Designing a minibinder against a DUF4424 domain-containing protein

The target is a DUF4424 domain-containing protein from Hyphomicrobium, or possibly one domain of it: MFFRLRVAVFALLALVAGDFSGQVRAQCRMNSPDTVISGITLTDSESAVRVVGADAELIENDHDLPHARFVSTNGAEELVLFAPYGANPDEYAEAEVRVAGTEALTLRDLPIETFTTGRGVALGMTIKEVEALFGRCVKSRQRSGNEVFIEYEIKNADRDPEIGRFSFPLYYAEYEFQRGKLVRFRFGFAYP

The starting binder is: DLADLFEDEEDRAWFRALEEAARRLLAKYREARRRSGDHRGHLRKFLRRLRKAFERFVDQIARG

In silico complex, binder last:
Amino acid sequence: MFFRLRVAVFALLALVAGDFSGQVRAQCRMNSPDTVISGITLTDSESAVRVVGADAELIENDHDLPHARFVSTNGAEELVLFAPYGANPDEYAEAEVRVAGTEALTLRDLPIETFTTGRGVALGMTIKEVEALFGRCVKSRQRSGNEVFIEYEIKNADRDPEIGRFSFPLYYAEYEFQRGKLVRFRFGFAYP
Amino acid sequence: DLADLFEDEEDRAWFRALEEAARRLLAKYREARRRSGDHRGHLRKFLRRLRKAFERFVDQIARG
């Protein structure tokens, strides 16, 4: 059983390997990437346990990484912590904070009024405030009506002097604004 | 080393990350099988998760 699975995985990888070549493009880099949300350092199980408790139930579906959901004390904000496949218990590599919907009121609340990143990002911040933290070197910036979406990326993150210690190939951060106010953000380390 | 099939260092890093994910998923499957009589159920979960990890790897390589 296990031998056949290992062979199947390698065979699939070999087929994919033949189809791709690297794309080279000059890339600038965001300033001061976030790796902490409300005292949780990404990939650090001990810090996650201190803030959200051990052995949080993970939701698994076809669309998302395994994840745990929580709500702020007053129910206004939702925190989502994403576990990479094969993660150790309470190991989260990505985090999202968003304005909570009515469905979120059934989630476990945390004794935290406002989810704030290590760099000071919180819902309600303006585009200028976010750009003051991370600079204007973005992967993409999209506007649709009253909505703005800003994405930052650090390729080869495992070789990056600030975040390379986490040993992940890609770091990303997304910021979604409505009427110039941050209503959702997500950041962390992409992992297969 | 299958990572050497990729010319781009970024692609090699993604492949090594996929190898690590596969290794960790296999370890969890082995532990679950050891502790449970539902071997087919645990195999199915392992294969589904491995497929999803591979799909994410392919998506990253395709984005370049």

Every structure here is predicted, and every effect comes from a computed score for the interface rather than from a measurement.

What happens when the starting binder takes W14I in helix 1 and F57W in helix 2? The pair is predicted to be harmful, so the starting binder remains the current lead. W14 lies against the target's P169, L170, A190, Y191 and P192, while F57 only grazes P192. The mutant has no reliable placement. Losing the broad indole ring is a plausible cause, but the added bulk at 57 could also matter.

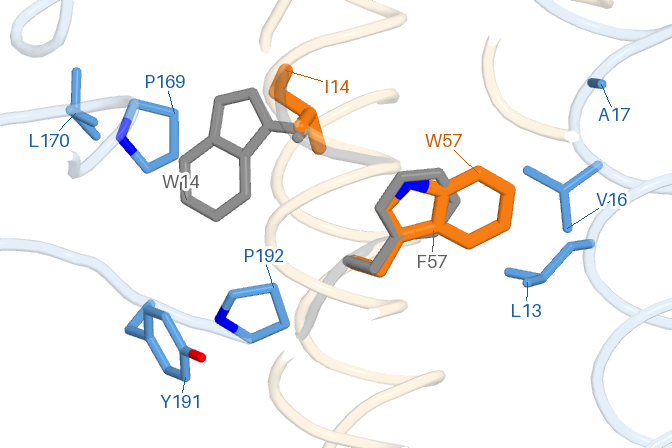
W14I and F57W overlaid on the earlier pose near target P169, L170, Y191 and P192, with old side chains gray, new ones orange and target residues blue. These views use one predicted model apiece and draw its polar contacts as dashes; the text follows the consensus of the predictions, so the two can differ.

How does A62R, in helix 2, fare? It is predicted to be harmless, and is not kept. Neither alanine nor arginine makes a lasting contact with the target, so the new charge appears to have no partner.

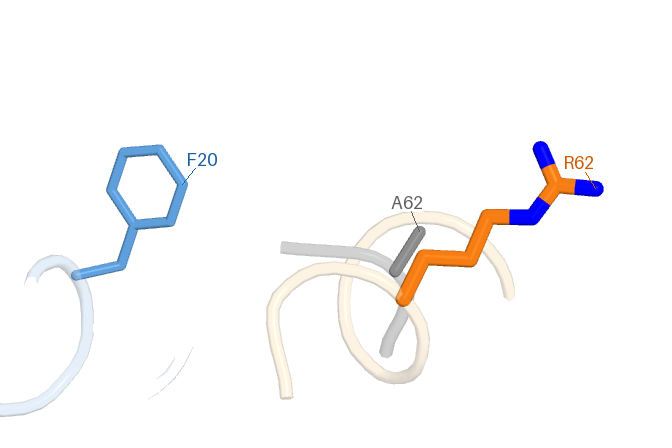
A62R with target F20.

What do K28R in helix 1 and L50E in helix 2 do together? The design is inferior by the score and is dropped. K28 rests on target G86 and hydrogen-bonds to the backbone of A87, L50 has no stable target contact, and the mutant cannot be placed with confidence. Arginine may fit that loop poorly, or glutamate may disturb the binder's own packing.

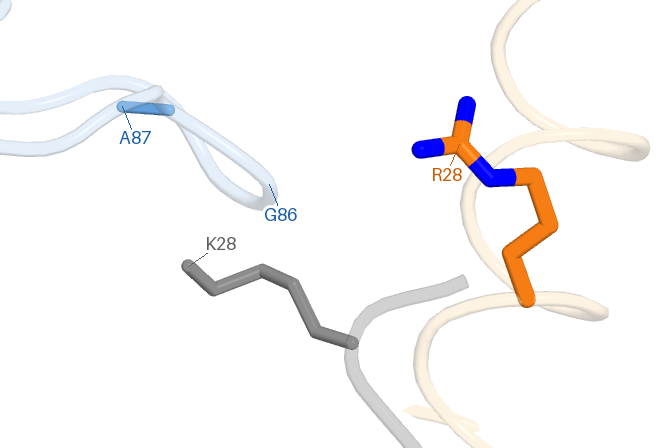
K28R overlaid on the earlier pose, beside target G86 and A87.

What is the effect of R30L, in helix 1? The prediction is that it is harmful, and it is set aside. R30 makes no consistent contact with the target, yet the leucine version has no dependable pose. The contacts do not explain this.

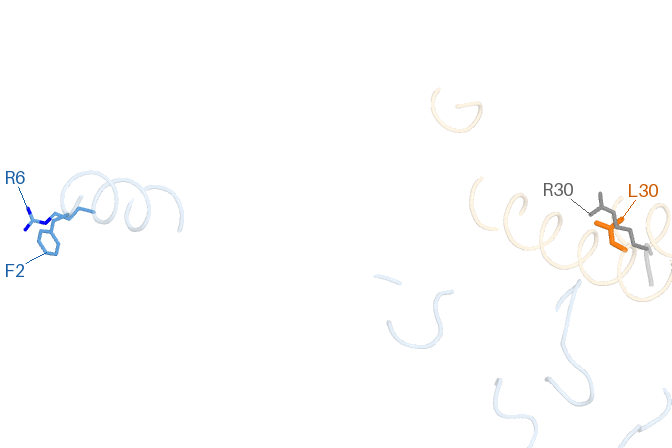
R30L with target F2 and R6.

What comes of A53S, in helix 2? It is predicted to be helpful and becomes the current lead. Alanine simply rests against P192, the last residue of the target sequence, whereas serine hydrogen-bonds to its backbone. Binder A17 also gains a backbone hydrogen bond to target Y191. A small hydroxyl seems well suited to the polar end of this chain.

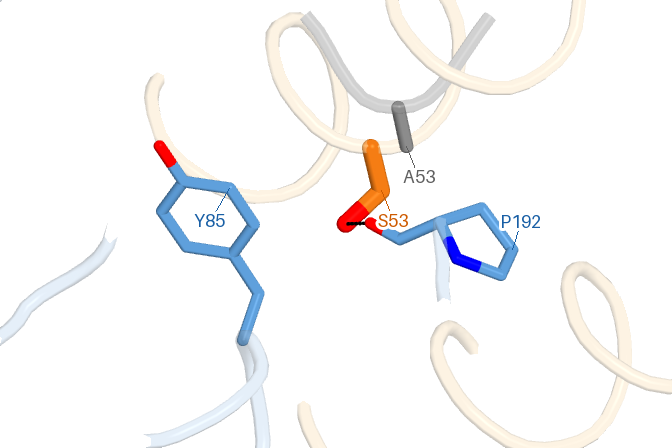
A53S with target Y85 and P192.

Does L25I, in helix 1, matter? The swap is predicted to be harmless, and leucine stays. Leucine covers target Y85 and G86, while isoleucine reaches only Y85, and the hydrogen bond from binder A17 to target Y191 disappears. Those two contacts seem dispensable here.

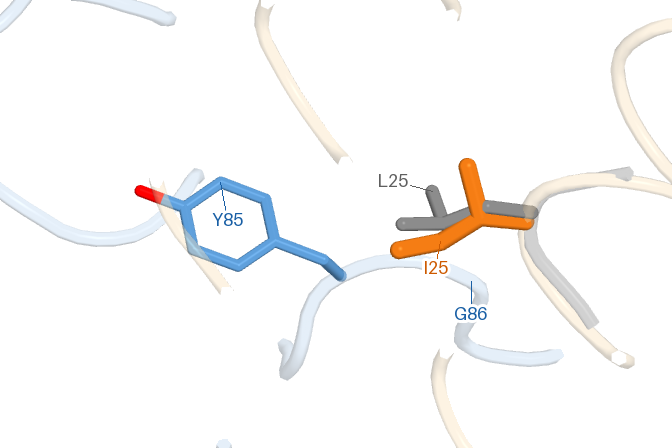
L25I beside target Y85 and G86, with the old binder overlaid on the new pose.

How does A21V, in helix 1, compare? It is far superior by the score and takes over as the current lead. Alanine touches target Y191, but valine packs against both Y85 and Y191. The backbone hydrogen bonds from binder positions 17 and 21 to Y191 are gone, which suggests that nonpolar filling between the two tyrosines is worth more.

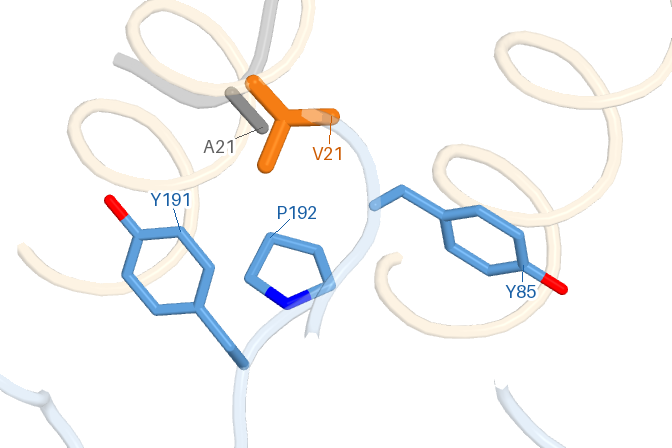
A21V with target Y85, Y191 and P192.

What about D4E, in a loop near the binder's N-terminus? The score is essentially unmoved, and D4 is retained. The mutation lengthens the side chain and keeps its charge, and neither version engages the target steadily.

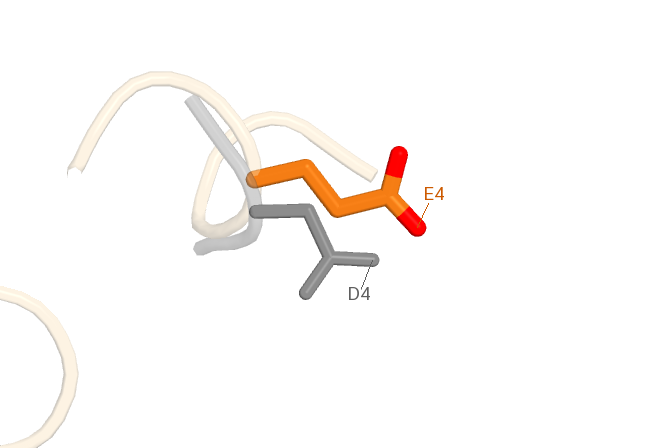
D4E, with the old binder overlaid on the new pose and no target residue near enough to draw.

What follows from V21A in helix 1 with R56K in helix 2? The combination is predicted to be very harmful and is discarded. V21 bridges the two target tyrosines. R56 lies along target L65, Y85 and P192, forms a salt bridge with E94 and hydrogen-bonds to the Y191 backbone. The mutant has no trustworthy pose. Since the earlier design with A21 and S53 did have one, lysine probably shares the blame: it keeps the charge but lacks arginine's flat, multiply hydrogen-bonding tip.

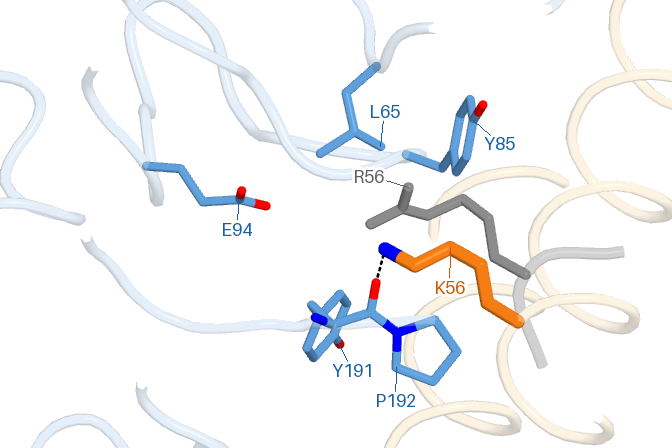
R56K with target L65, Y85, E94, Y191 and P192.

Where does A17L, in helix 1, leave the design? It ends up far inferior by the score, so alanine stays. Alanine sits against target Y191 and P192. Leucine keeps both and adds P169, but binder E10 loses contact with target K155. The larger side chain may crowd a close-fitting spot, despite touching more of the target.

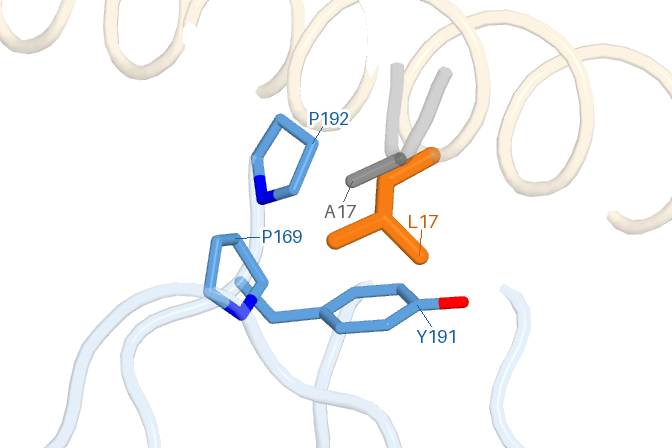
A17L with target P169, Y191 and P192.

How do R49H and S53V, both in helix 2, work out? Together they are predicted to be harmful, and neither is kept. Histidine still packs on target Y85, but replaces arginine's salt bridge to target E60 with a hydrogen bond. Valine trades serine's hydrogen bond to P192 for nonpolar contact with Y85 and P192. The binder shifts, parting its E10 from target K155, L18 from P192, and R56 from E94. Either weakened polar link could be responsible.

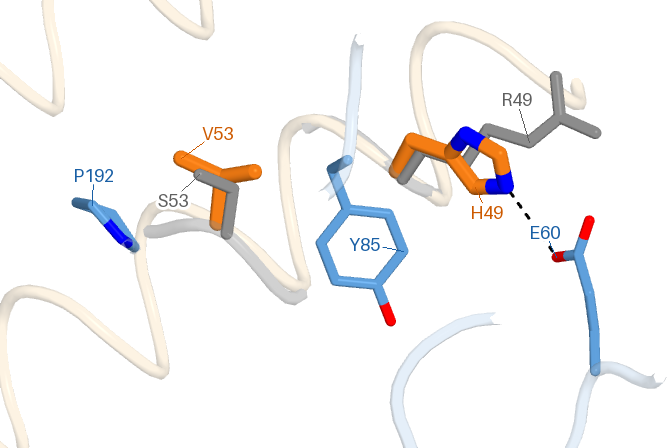
R49H and S53V with target E60, Y85 and P192.

What results from R56M and Q60I, in helix 2? This design is inferior by the score, by a wide margin, and is rejected. Of arginine's many partners, methionine keeps only target P192, and isoleucine loses glutamine's slight touch on L170. As the pose moves, binder L18 leaves P192, and K52 switches its hydrogen bond from the backbone of target D62 to that of N61. Losing R56 is the likelier cause, though it is not tested alone.

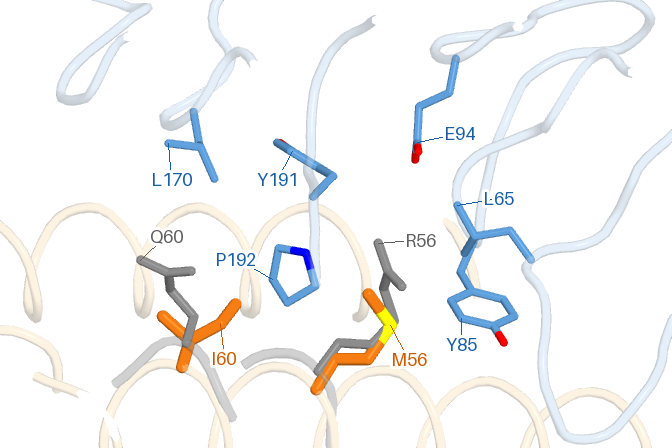
R56M and Q60I with target L65, Y85, E94, L170, Y191 and P192.

What does Q60R, in helix 2, do? It is predicted to be harmless but brings no gain, so the current lead stands. Glutamine only brushes target L170. Arginine packs against it and forms a salt bridge with E153, but also comes close to the positive K139 and K155. Attraction and repulsion may cancel.

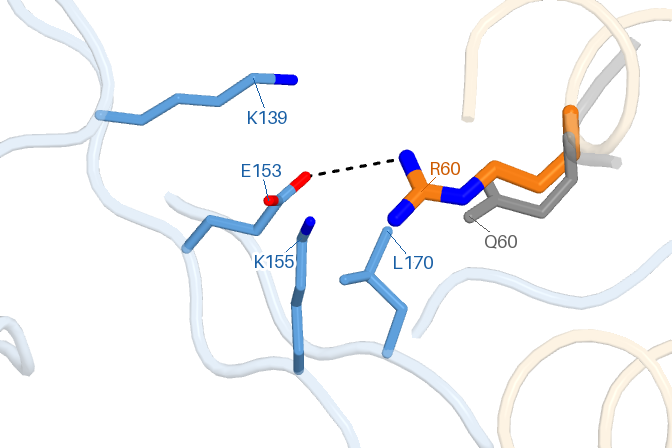
Q60R with target K139, E153, K155 and L170.

How does the binder respond to E20D and K28Q, in helix 1? The pair is superior by the score, and both enter the current lead. Glutamate hardly reaches target Y191, whereas the shorter aspartate packs against it and forms a hydrogen bond. Glutamine keeps lysine's contact with target G86 and its hydrogen bond to the A87 backbone, and adds one to the G86 backbone. An amide, able to donate and accept, plausibly suits this loop, but the gain cannot be assigned to either mutation.

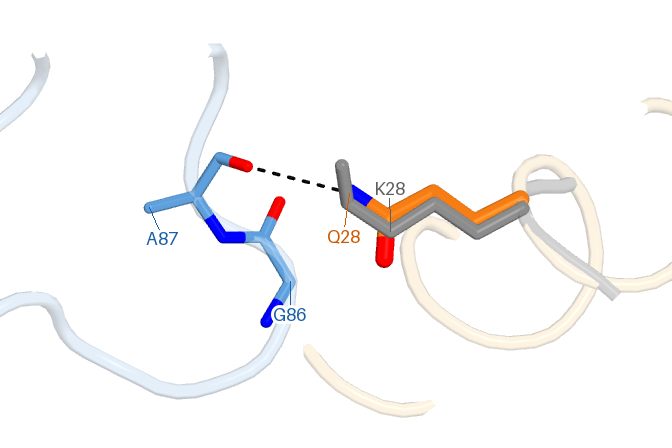
K28Q with target G86 and A87.

What is the result of K52L, in helix 2? It is predicted to be very harmful, and lysine is kept. K52 packs against target D62 and Y85 and hydrogen-bonds to the D62 backbone, while the leucine mutant has no convincing placement. This acidic loop seems to call for a long, positive side chain that can donate hydrogen bonds.

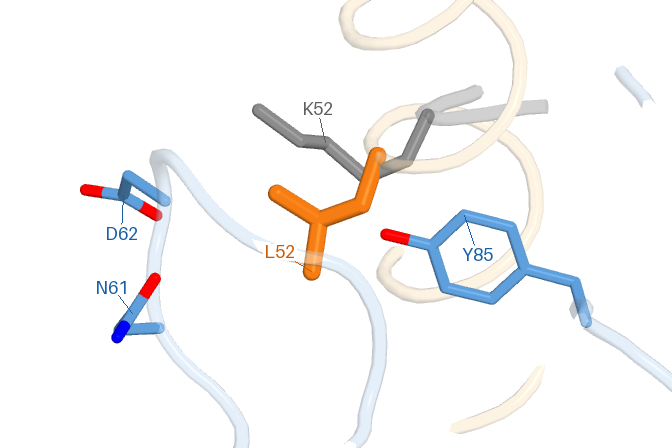
K52L overlaid on the earlier pose, near target N61, D62 and Y85.

What happens with L18F in helix 1 and Q60R in helix 2? The two are predicted to be harmless together, and the current lead is unchanged. Phenylalanine rests on target P192 as leucine does, and binder S53 picks up contact with target Y85. In place of glutamine's light touch on L170, arginine again pairs with E153 near the like charge of K139. The larger ring finds no new partner, and the charges may again offset each other.

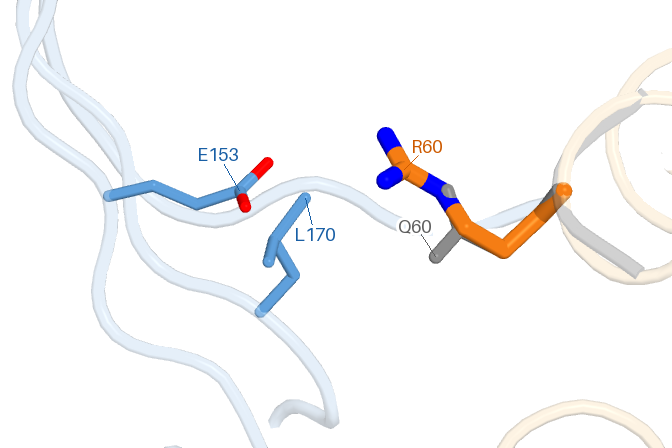
Q60R near target E153 and L170, with the old binder overlaid on the new pose.

How does A17G, in helix 1, turn out? It is inferior by the score and is not adopted. Alanine's methyl group fits against target Y191 and P192, which glycine scarcely reaches, and glycine also tends to weaken helices. With leucine faring badly too, alanine appears to be the size that fits.

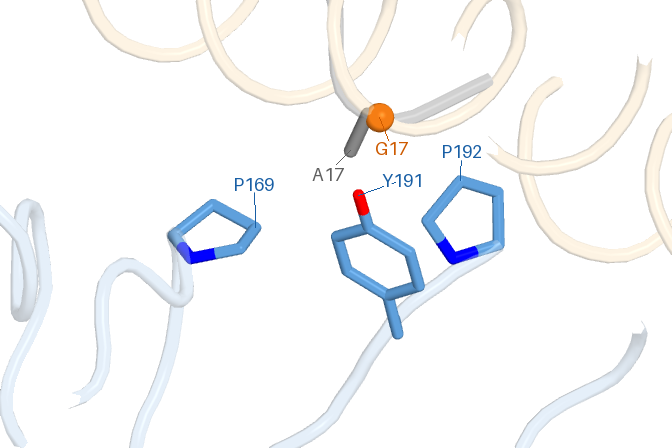
A17G with target P169, Y191 and P192.

The best design carries E20D, A21V, K28Q and A53S. It has a confidently predicted interface and is far superior to the start by the score: DLADLFEDEEDRAWFRALEDVARRLLAQYREARRRSGDHRGHLRKFLRRLRKSFERFVDQIARG

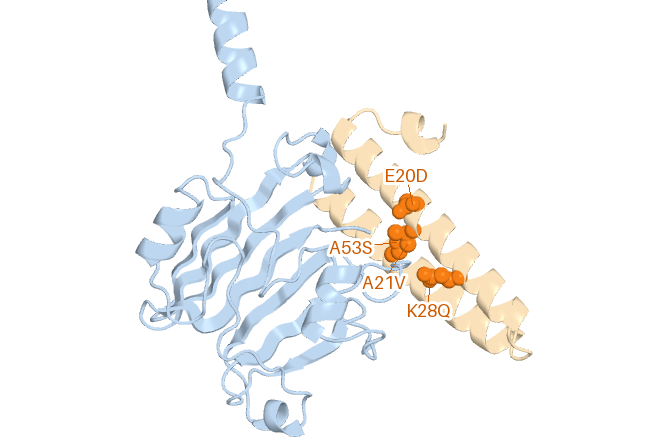
The whole final complex, with the target pale blue, the binder pale orange and side chains that differ from the start as orange spheres.

The predictions favor a binder that fits closely around target Y85, Y191 and P192. On helix 1, that means alanine at 17 and valine at 21 between the tyrosines, with nonpolar side chains at 18 and 25, where some variation is tolerated. W14 spans the patch from target P169 to P192, though its importance is tested only in a pair. D20 and Q28, favored together, hydrogen-bond to target Y191 and to the backbone of G86 and A87.

On helix 2, the predictions favor serine at 53 to bond with the target's P192 backbone, and arginine at 56 to lie along L65, Y85 and P192 and bond with the Y191 backbone. Positive side chains at 48, 49 and 52 face the target's acidic loop at E60 and D62.

They argue against leucine or glycine at 17, leucine at 52, and probably replacing R56, while leucine at 30 is disfavored for unclear reasons. Arginine at 60, among mixed charges, brings no predicted gain, and neither do the mutations at 4 and 62, which make no lasting target contact.